# A nanobody at the surface of ribonuclease VapC

A proline, with its rigid, nonpolar ring, sat in a loop beside the helices that formed the rest of our binding site. The target was ribonuclease VapC from Verrucomicrobiota, and the binder was a nanobody.

Target sequence: MILIDSCIYIEHLRAGRDPAQVFAPYAQRHDLATCGVIRCEVIRGMRTPKARRALADYMDCLLYIPTLNNVWEAAEEVLWQTDRAGFKIPVTDAIIAVCAMKAGGAVLTKDKHFKAIPGLRVFEEFPG

Starting nanobody: QVQLQESGGGLVQPGGSLRLSCAASGLTGLAKDASWYRQAPGKERELVATTSRDGSYTQYADSVKGRFTISRDNAKNTVSLQMNSLKPEDTAVYYCNLTAEIKNVFYFYWGQGTQVTVSS

The predicted pose of the binder on its target:
């Protein structure tokens, strides 16, 4: 399972590439996933209703990792511990990280904040 | 009580080598990933290397790839970092980290740190 971070969607969209087409080859080898935070971050950046609907329809096809109470509770502890360890991560990154960790997966991202989170598995490019 | 103790730090000339070791007590068999972080003065703590229990997931910071090797001995609950071709920019306090999941919560256990200084 690979949870695709917002920055990966945005990178492809800015280059004029359709994320649905870019990710399609990897869907055969990996369970591609999303969560509420990522969906909000990606969808809010769509400039037209047509682009918004197209991307939302694609994201509806992904594995959805729900942000239940146990995700919030685990993120609270992650944030408290990372602060005590002397590094600062956004709350939204902690939620995304916990969703991936609880699902036994990894995050696909180029955001350095994720590499700071102990125990989180991170890829900058799709594996394999 | 979980405790991690790093050793093997010191002063070394550029191009030299050091081997860091981390011994864990109080938490055995539950650790998933083992990692080395470092923190230079005035900078945030950064990941240097991480490896899973079986080694199937192993990652290095770009600045250390090809020079550093993480390894672990699960029977002895130790994690090591072989540092070769050391550079002045590798000067930092190095921290061992183990992660565990207990009752759906993730815990990060840190050592006290060991100083590595690379200077001529």
């Amino acid at each position: 399972m690979i949870l695709i971070d917002s920055c990966i969607y945005i990178e492809h969209l800015r280059a004029g590439r359709d994320p649905a087409q870019v990710f399609a080859p990897y869907a055969q080898r990996h369970d591609l996933a999303t969560c509420g935070v990522i969906r909000c971050e990606v969808i809010r950046g769509m400039r037209t209703p047509k682009a918004r609907r197209a991307l939302a329809d694609y994201m509806d096809c992904l594995l959805y990792i729900p942000t239940l109470n146990n995700v919030w509770e685990a993120a609270e502890e992650v944030l408290w511990q990372t602060d005590r360890a002397g590094f600062k991560i956004p709350v939204t990154d902690a939620i995304i990280a916990v969703c991936a960790m609880k699902a036994g997966g990894a995050v696909l991202t180029k955001d350095k904040h994720f590499k700071a989170i102990p125990g989180l598995r991170v890829f900058e490019e799709f594996p394999g | 009580q979980v405790q991690l103790q790093e050793s093997g730090g010191g002063l070394v000339q550029p191009g030299g080598s050091l081997r860091l070791s981390c011994a864990a007590s109080g938490l055995t068999g539950l650790a998933k990933d083992a990692s080395w972080y470092r923190q230079a003065p005035g900078k945030e703590r950064e990941l240097v290397a991480t490896t899973s229990r079986d080694g199937s997931y192993t990652q290095y910071a770009d600045s250390v790839k090809g020079r550093f090797t993480i390894s672990r001995d699960n029977a002895k609950n130790t994690v090591s970092l072989q540092m070769n071709s050391l550079k002045p920019e590798d000067t930092a306090v190095y921290y061992c980290n183990l992660t565990a999941e207990i009752k759906n919560v993730f815990y990060f256990y840190w050592g006290q740190g060991t100083q590595v200084t690379v200077s001529s």

Every structure and every shift in binding came from computation, and none was checked by measurement. Numbering ran sequentially along each chain, without an antibody scheme.

That proline was the target's Pro118. The nanobody met it and the nearby helices mainly through CDR3, while CDR1 and CDR2 reached the target's Arg121 and framework residues touched its Phe87. Each variant changed the nanobody alone and was compared with the current lead, initially this starting design.

## 1. Asn97Asp

Next to the current lead, the Asn97Asp variant was predicted to bind far worse. Asn97, in CDR3, had rested against the target's Pro118, but the variant could not be placed reliably. Aspartate has nearly the same shape, so the likely problem was a charge against a nonpolar ring.

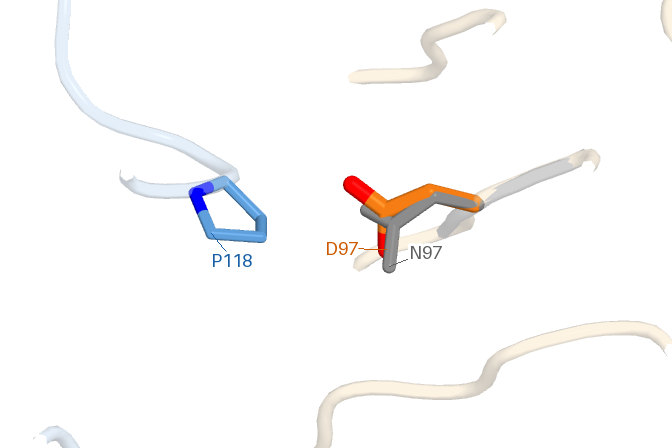
Asn97Asp near Pro118, laid onto the earlier design's pose, with the old side chain gray, the new one orange and target residues blue. The close-ups each come from a single predicted structure, whose polar contacts are dashed; the text follows the consensus of the predictions, so the two can differ.

## 2. Asn97Ser and Phe108Leu

With Asn97Ser and Phe108Leu, predicted binding fell sharply, and no dependable pose emerged. Phe108, also in CDR3, had lain across the target's Val78, Gln81, Thr82 and Pro118, with its backbone hydrogen-bonded to Gln81. Two smaller side chains may have left this surface poorly covered, though we could not apportion the loss.

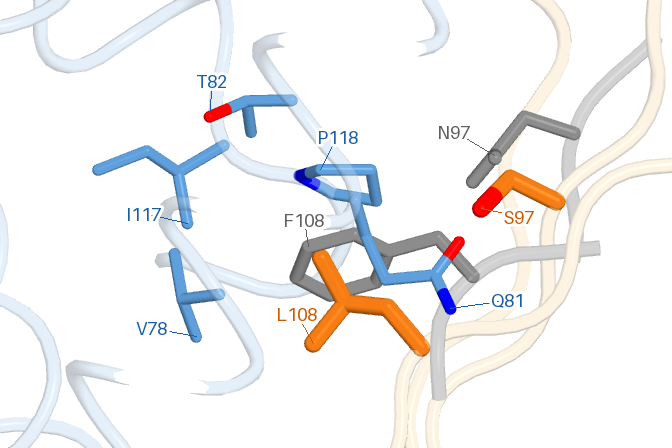
Asn97Ser and Phe108Leu with the target's Val78, Gln81, Thr82 and Pro118.

## 3. Phe106Val

The Phe106Val change severely compromised predicted affinity. The CDR3 ring had nestled against the target's Ala74, Met101 and Lys102, while its backbone bonded to Gln81. The variant had no convincing placement, perhaps because valine, though hydrophobic, was too short to span that patch.

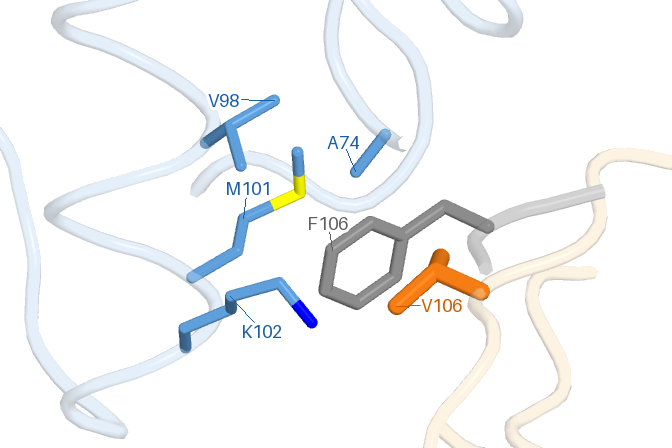
Phe106Val with the target's Ala74, Val98, Met101 and Lys102.

## 4. Asn104Met

Against the current lead, Asn104Met was predicted to bind worse. Asn104, in CDR3, had used its backbone to hydrogen-bond to the target's Lys102. With methionine the pose became uncertain, hinting that a long hydrophobic side chain suited this part of the loop poorly.

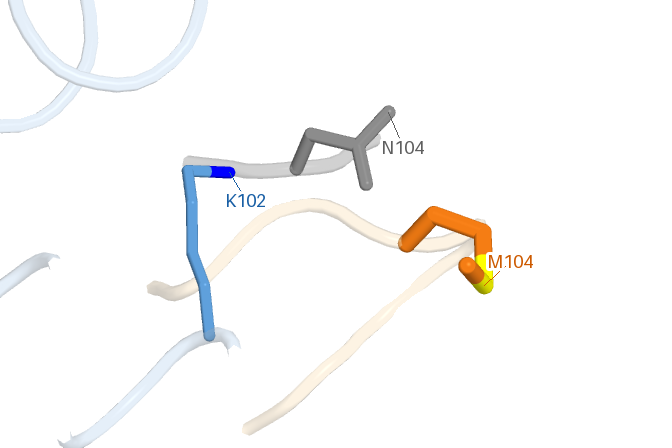
Asn104Met near the target's Lys102, laid onto the earlier design's pose.

## 5. Phe106Asp

For Phe106Asp, computed binding went down steeply, again without a trustworthy pose. Aspartate might in principle have paired with the target's Lys102, but it probably cost too much to replace a ring with a small charged group beside Ala74 and Met101.

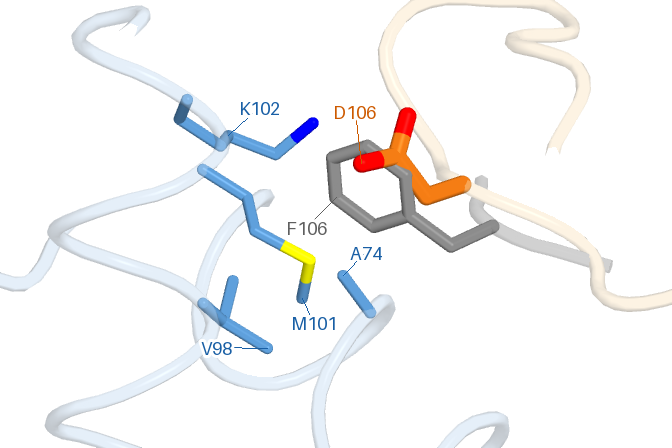
Phe106Asp with the target's Ala74, Val98, Met101 and Lys102.

## 6. Asn97Ile and Phe108His

Together, Asn97Ile and Phe108His greatly weakened predicted affinity and left the binding mode unresolved. Both original residues had touched the target's Pro118. Branched isoleucine may have crowded it, or the smaller, more polar histidine may have covered it and Val78 poorly. The starting design was still the current lead.

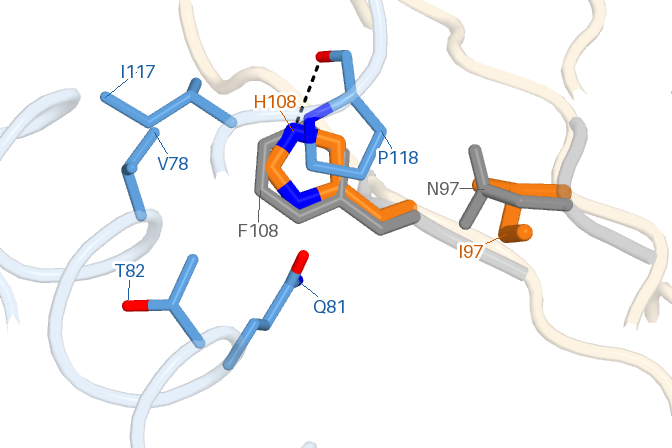
Asn97Ile and Phe108His with the target's Val78, Gln81, Thr82 and Pro118.

## 7. Asn104Gly

Next to the current lead, Asn104Gly was predicted to bind better, and it was carried forward. The backbone hydrogen bond to the target's Lys102 survived, and the nanobody's Tyr107 gained contact with the target's Glu77. Glycine permits backbone angles that other residues resist, so it may have let CDR3 settle in a way that asparagine, and especially methionine, did not.

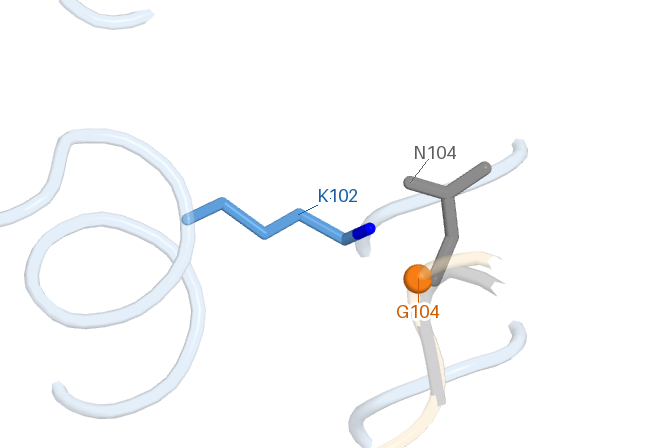
Asn104Gly beside the target's Lys102.

## 8. Leu30Arg

With Leu30Arg, predicted binding stayed put. Neither side chain at this CDR1 position made lasting contact with the target, which probably explained why such different chemistry mattered so little. We kept leucine.

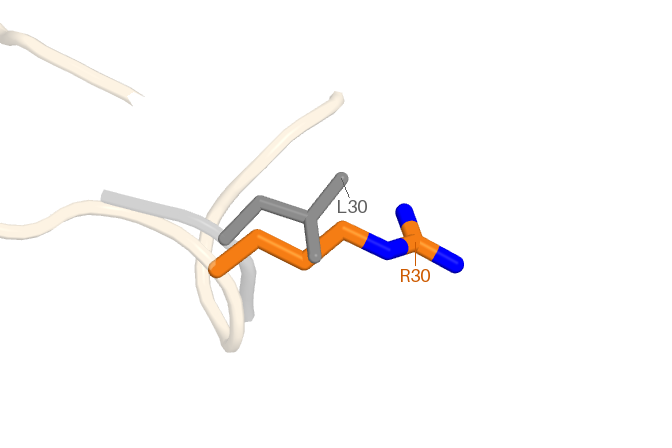
Leu30Arg, with no target residue close enough to be drawn.

## 9. Val105Leu

The Val105Leu change boosted predicted affinity and joined the current lead. Valine, in CDR3, had leaned on the target's Glu77, whereas leucine reached Ala74. Its extra length plausibly gave a hydrophobic side chain a better-matched, nonpolar partner.

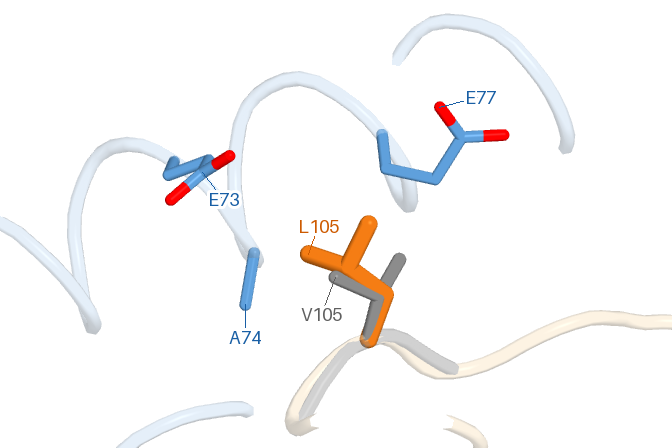
Val105Leu with the target's Glu73, Ala74 and Glu77.

## 10. Leu105Trp

Compared with the current lead, Leu105Trp was predicted to bind far worse. Tryptophan gave up the target's Ala74 and lay against Glu73 and Glu77 instead. The indole seemed too large for leucine's spot, ending up between acidic side chains.

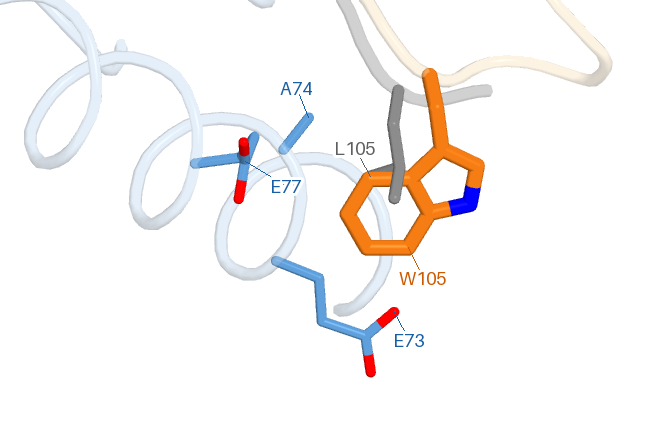
Leu105Trp with the target's Glu73, Ala74 and Glu77.

## 11. Asp33Glu and Tyr107Gln

With Asp33Glu and Tyr107Gln, computed binding held about steady. In CDR1, Glu33 preserved aspartate's contact with the target's Gly119 and its salt bridge to Arg121, and also pressed against that arginine. In CDR3, Gln107 replaced tyrosine's packing against Glu77 with a hydrogen bond, while the nanobody's Thr99 lost touch with Pro118. Gains and losses may have cancelled, and neither change was kept.

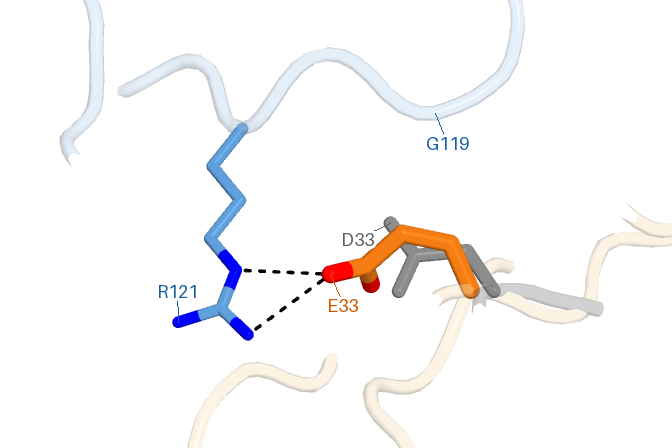
Asp33Glu with the target's Gly119 and Arg121.

## 12. Thr99Ser

The Thr99Ser change spared predicted affinity. Threonine, in CDR3, had sat against the target's Pro118 and Gly119, which serine only grazed. The missing methyl group apparently contributed little, but with no gain, threonine stayed.

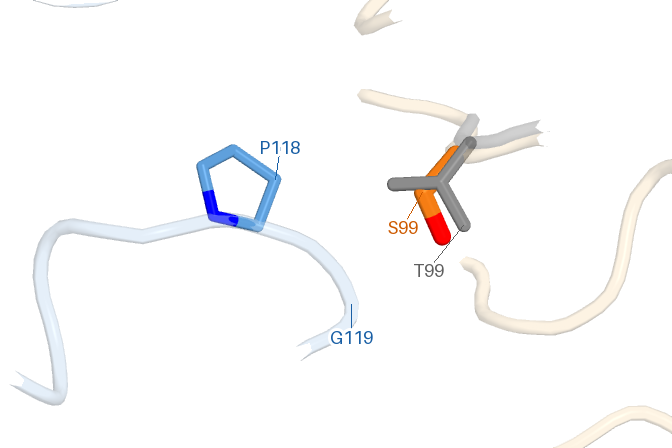
Thr99Ser with the target's Pro118 and Gly119.

## 13. Thr99Asp

Next to the current lead, Thr99Asp was predicted to bind far worse, and its position on the target was uncertain. Since neutral serine had been tolerated, charge was the likely difficulty. As at position 97, the target's Pro118 offered a carboxylate nothing to replace the water it would shed.

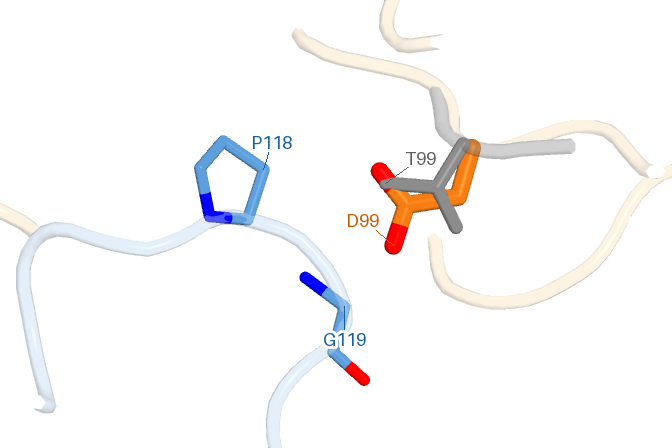
Thr99Asp near the target's Pro118 and Gly119, laid onto the earlier design's pose.

## 14. Leu105Ile and Tyr107Glu

For Leu105Ile with Tyr107Glu, predicted binding went down. Isoleucine retained the target's Ala74 and added Glu77, but Glu107 put a negative charge near that same glutamate, where tyrosine had rested. The nanobody's Asp33 also drew away from Gly119. Repulsion was a plausible cause, although neither change was tried alone.

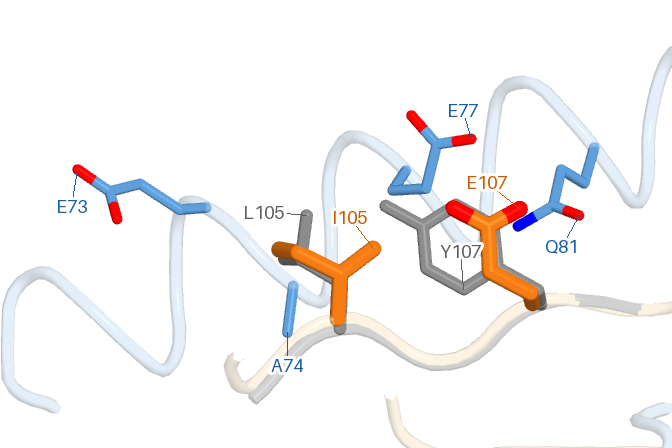
Leu105Ile and Tyr107Glu with the target's Glu73, Ala74, Glu77 and Gln81.

## 15. Lys32Tyr and Tyr57Phe

Together, Lys32Tyr and Tyr57Phe raised predicted affinity, and this variant became the current lead. Position 32, in CDR1, had no stable target contact before or after. In CDR2, Phe57 stayed against the target's Arg121 and Phe123 but, lacking a hydroxyl, lost the hydrogen bond to the Val122 backbone.

Elsewhere, the nanobody's framework Tyr37 gained a hydrogen bond to the backbone of the target's Lys115, while Asp33 lost its salt bridge to Arg121. These contacts did not clearly explain the gain, and neither change could be credited alone.

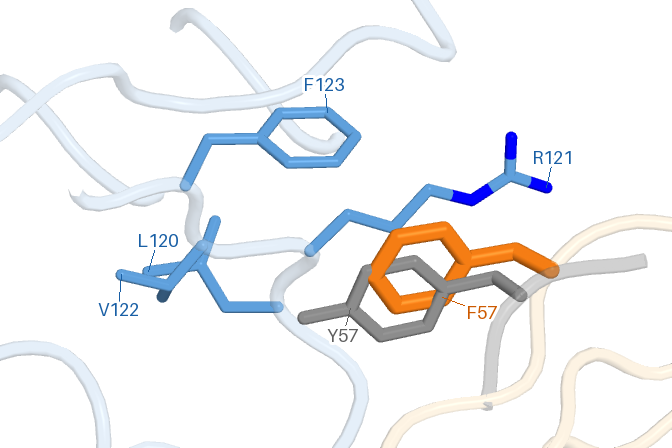
Tyr57Phe with the target's Arg121, Val122 and Phe123.

## 16. Phe106Leu

Against the current lead, Phe106Leu was predicted to bind far worse. Leucine held on to the target's Ala74 and Met101 but lost Lys102, the backbone bond to Gln81, and Val78, which the ring had by now also reached.

The nanobody's Tyr37, Thr99 and Leu105 also parted from the target's Phe87, Pro118 and Glu73, respectively. That spread suggested the ring helped seat the whole interface.

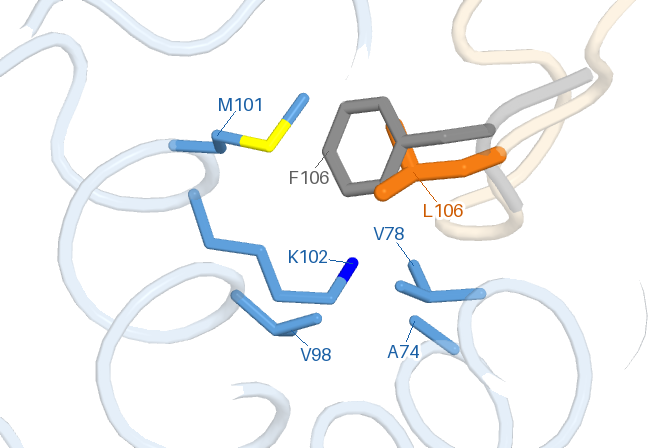
Phe106Leu with the target's Ala74, Val78, Met101 and Lys102.

## 17. Ser35Arg and Asn97Ser

With Ser35Arg and Asn97Ser, predicted binding dropped sharply, and no reliable complex emerged. Ser35, in CDR1, had made no persistent target contact, while Asn97 had touched Pro118. A bulky arginine may have crowded that target loop, or serine may have supported it too little. Asn97Ser had appeared only in pairs, so its own effect remained unknown.

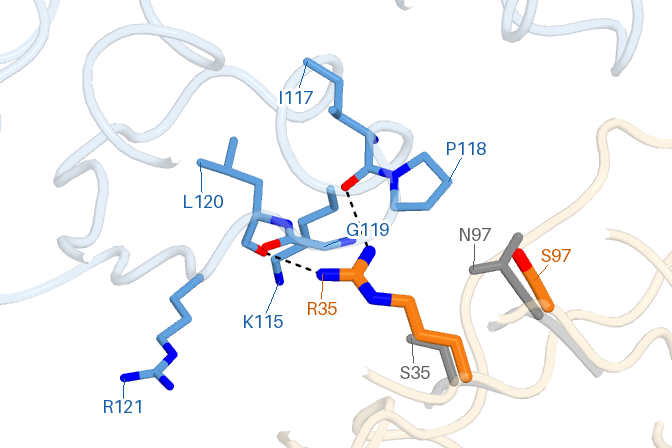
Ser35Arg and Asn97Ser with the target's Lys115, Pro118, Gly119 and Arg121.

## 18. Phe106Tyr

The Phe106Tyr change left predicted affinity about the same. Tyrosine preserved the ring's contacts with the target's Ala74, Val78, Met101 and Lys102, along with the backbone bond to Gln81. It added a hydrogen bond to the Lys102 backbone, and the nanobody's Leu47 met the target's Lys115. The aromatic ring seemed to be what mattered, with the new bond perhaps just repaying the cost of burying a hydroxyl. We kept phenylalanine.

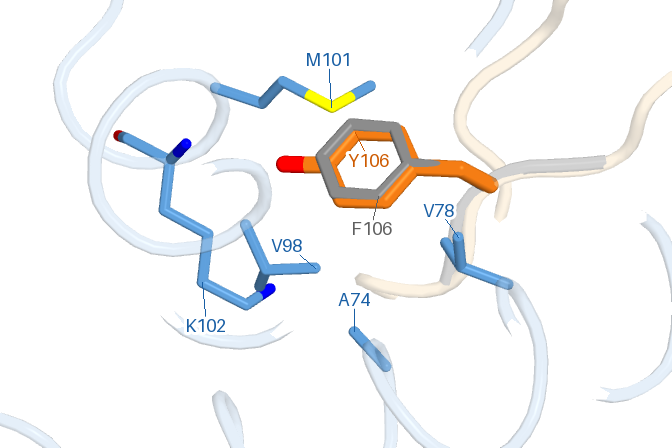
Phe106Tyr with the target's Ala74, Val78, Met101 and Lys102.

## What the target asked of a binder

The best design was variant 15, carrying Lys32Tyr, Tyr57Phe, Asn104Gly and Val105Leu. Its interface was modelled with confidence, and it was predicted to bind far better than the starting nanobody.

Final nanobody: QVQLQESGGGLVQPGGSLRLSCAASGLTGLAYDASWYRQAPGKERELVATTSRDGSFTQYADSVKGRFTISRDNAKNTVSLQMNSLKPEDTAVYYCNLTAEIKGLFYFYWGQGTQVTVSS

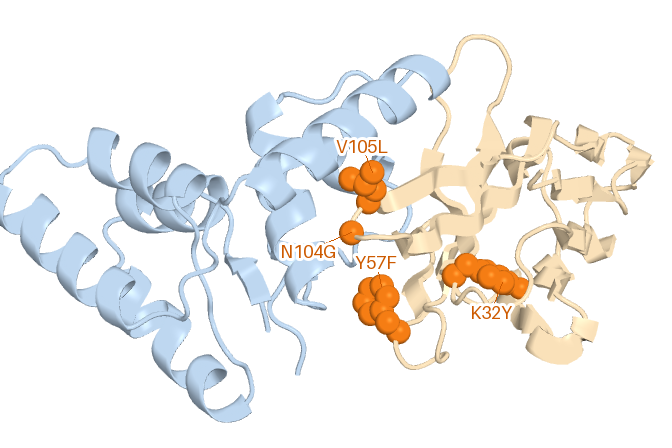
The final complex, with the target pale blue, the nanobody pale orange and the side chains that differ from the start as orange spheres.

On the target's helices, the predictions favored an aromatic ring at nanobody position 106, either phenylalanine or tyrosine, covering Ala74, Val78, Met101 and Lys102. They preferred glycine at 104, leucine at 105 and a neutral residue at 107, facing Glu77. Backbone hydrogen bonds from 106 and 108 to the target's Gln81, and from 104 to its Lys102, tied CDR3 down.

Around the target's Pro118, they favored keeping Asn97, threonine or serine at 99, and Phe108, although the last was only ever changed alongside position 97. The nanobody's Phe57, introduced with Tyr32, covered the target's Arg121 and Phe123, and Gln59 bonded to the Val122 backbone. Framework residues Tyr37, Arg45 and Trp110, never varied, gathered around the target's Phe87.

The predictions argued against valine, leucine or aspartate at 106, methionine at 104, tryptophan at 105, aspartate at 97 or 99, and probably a negative charge facing Glu77. Overall, they favored close-fitting, uncharged side chains, and an extra hydrogen bond alone did not ensure a gain.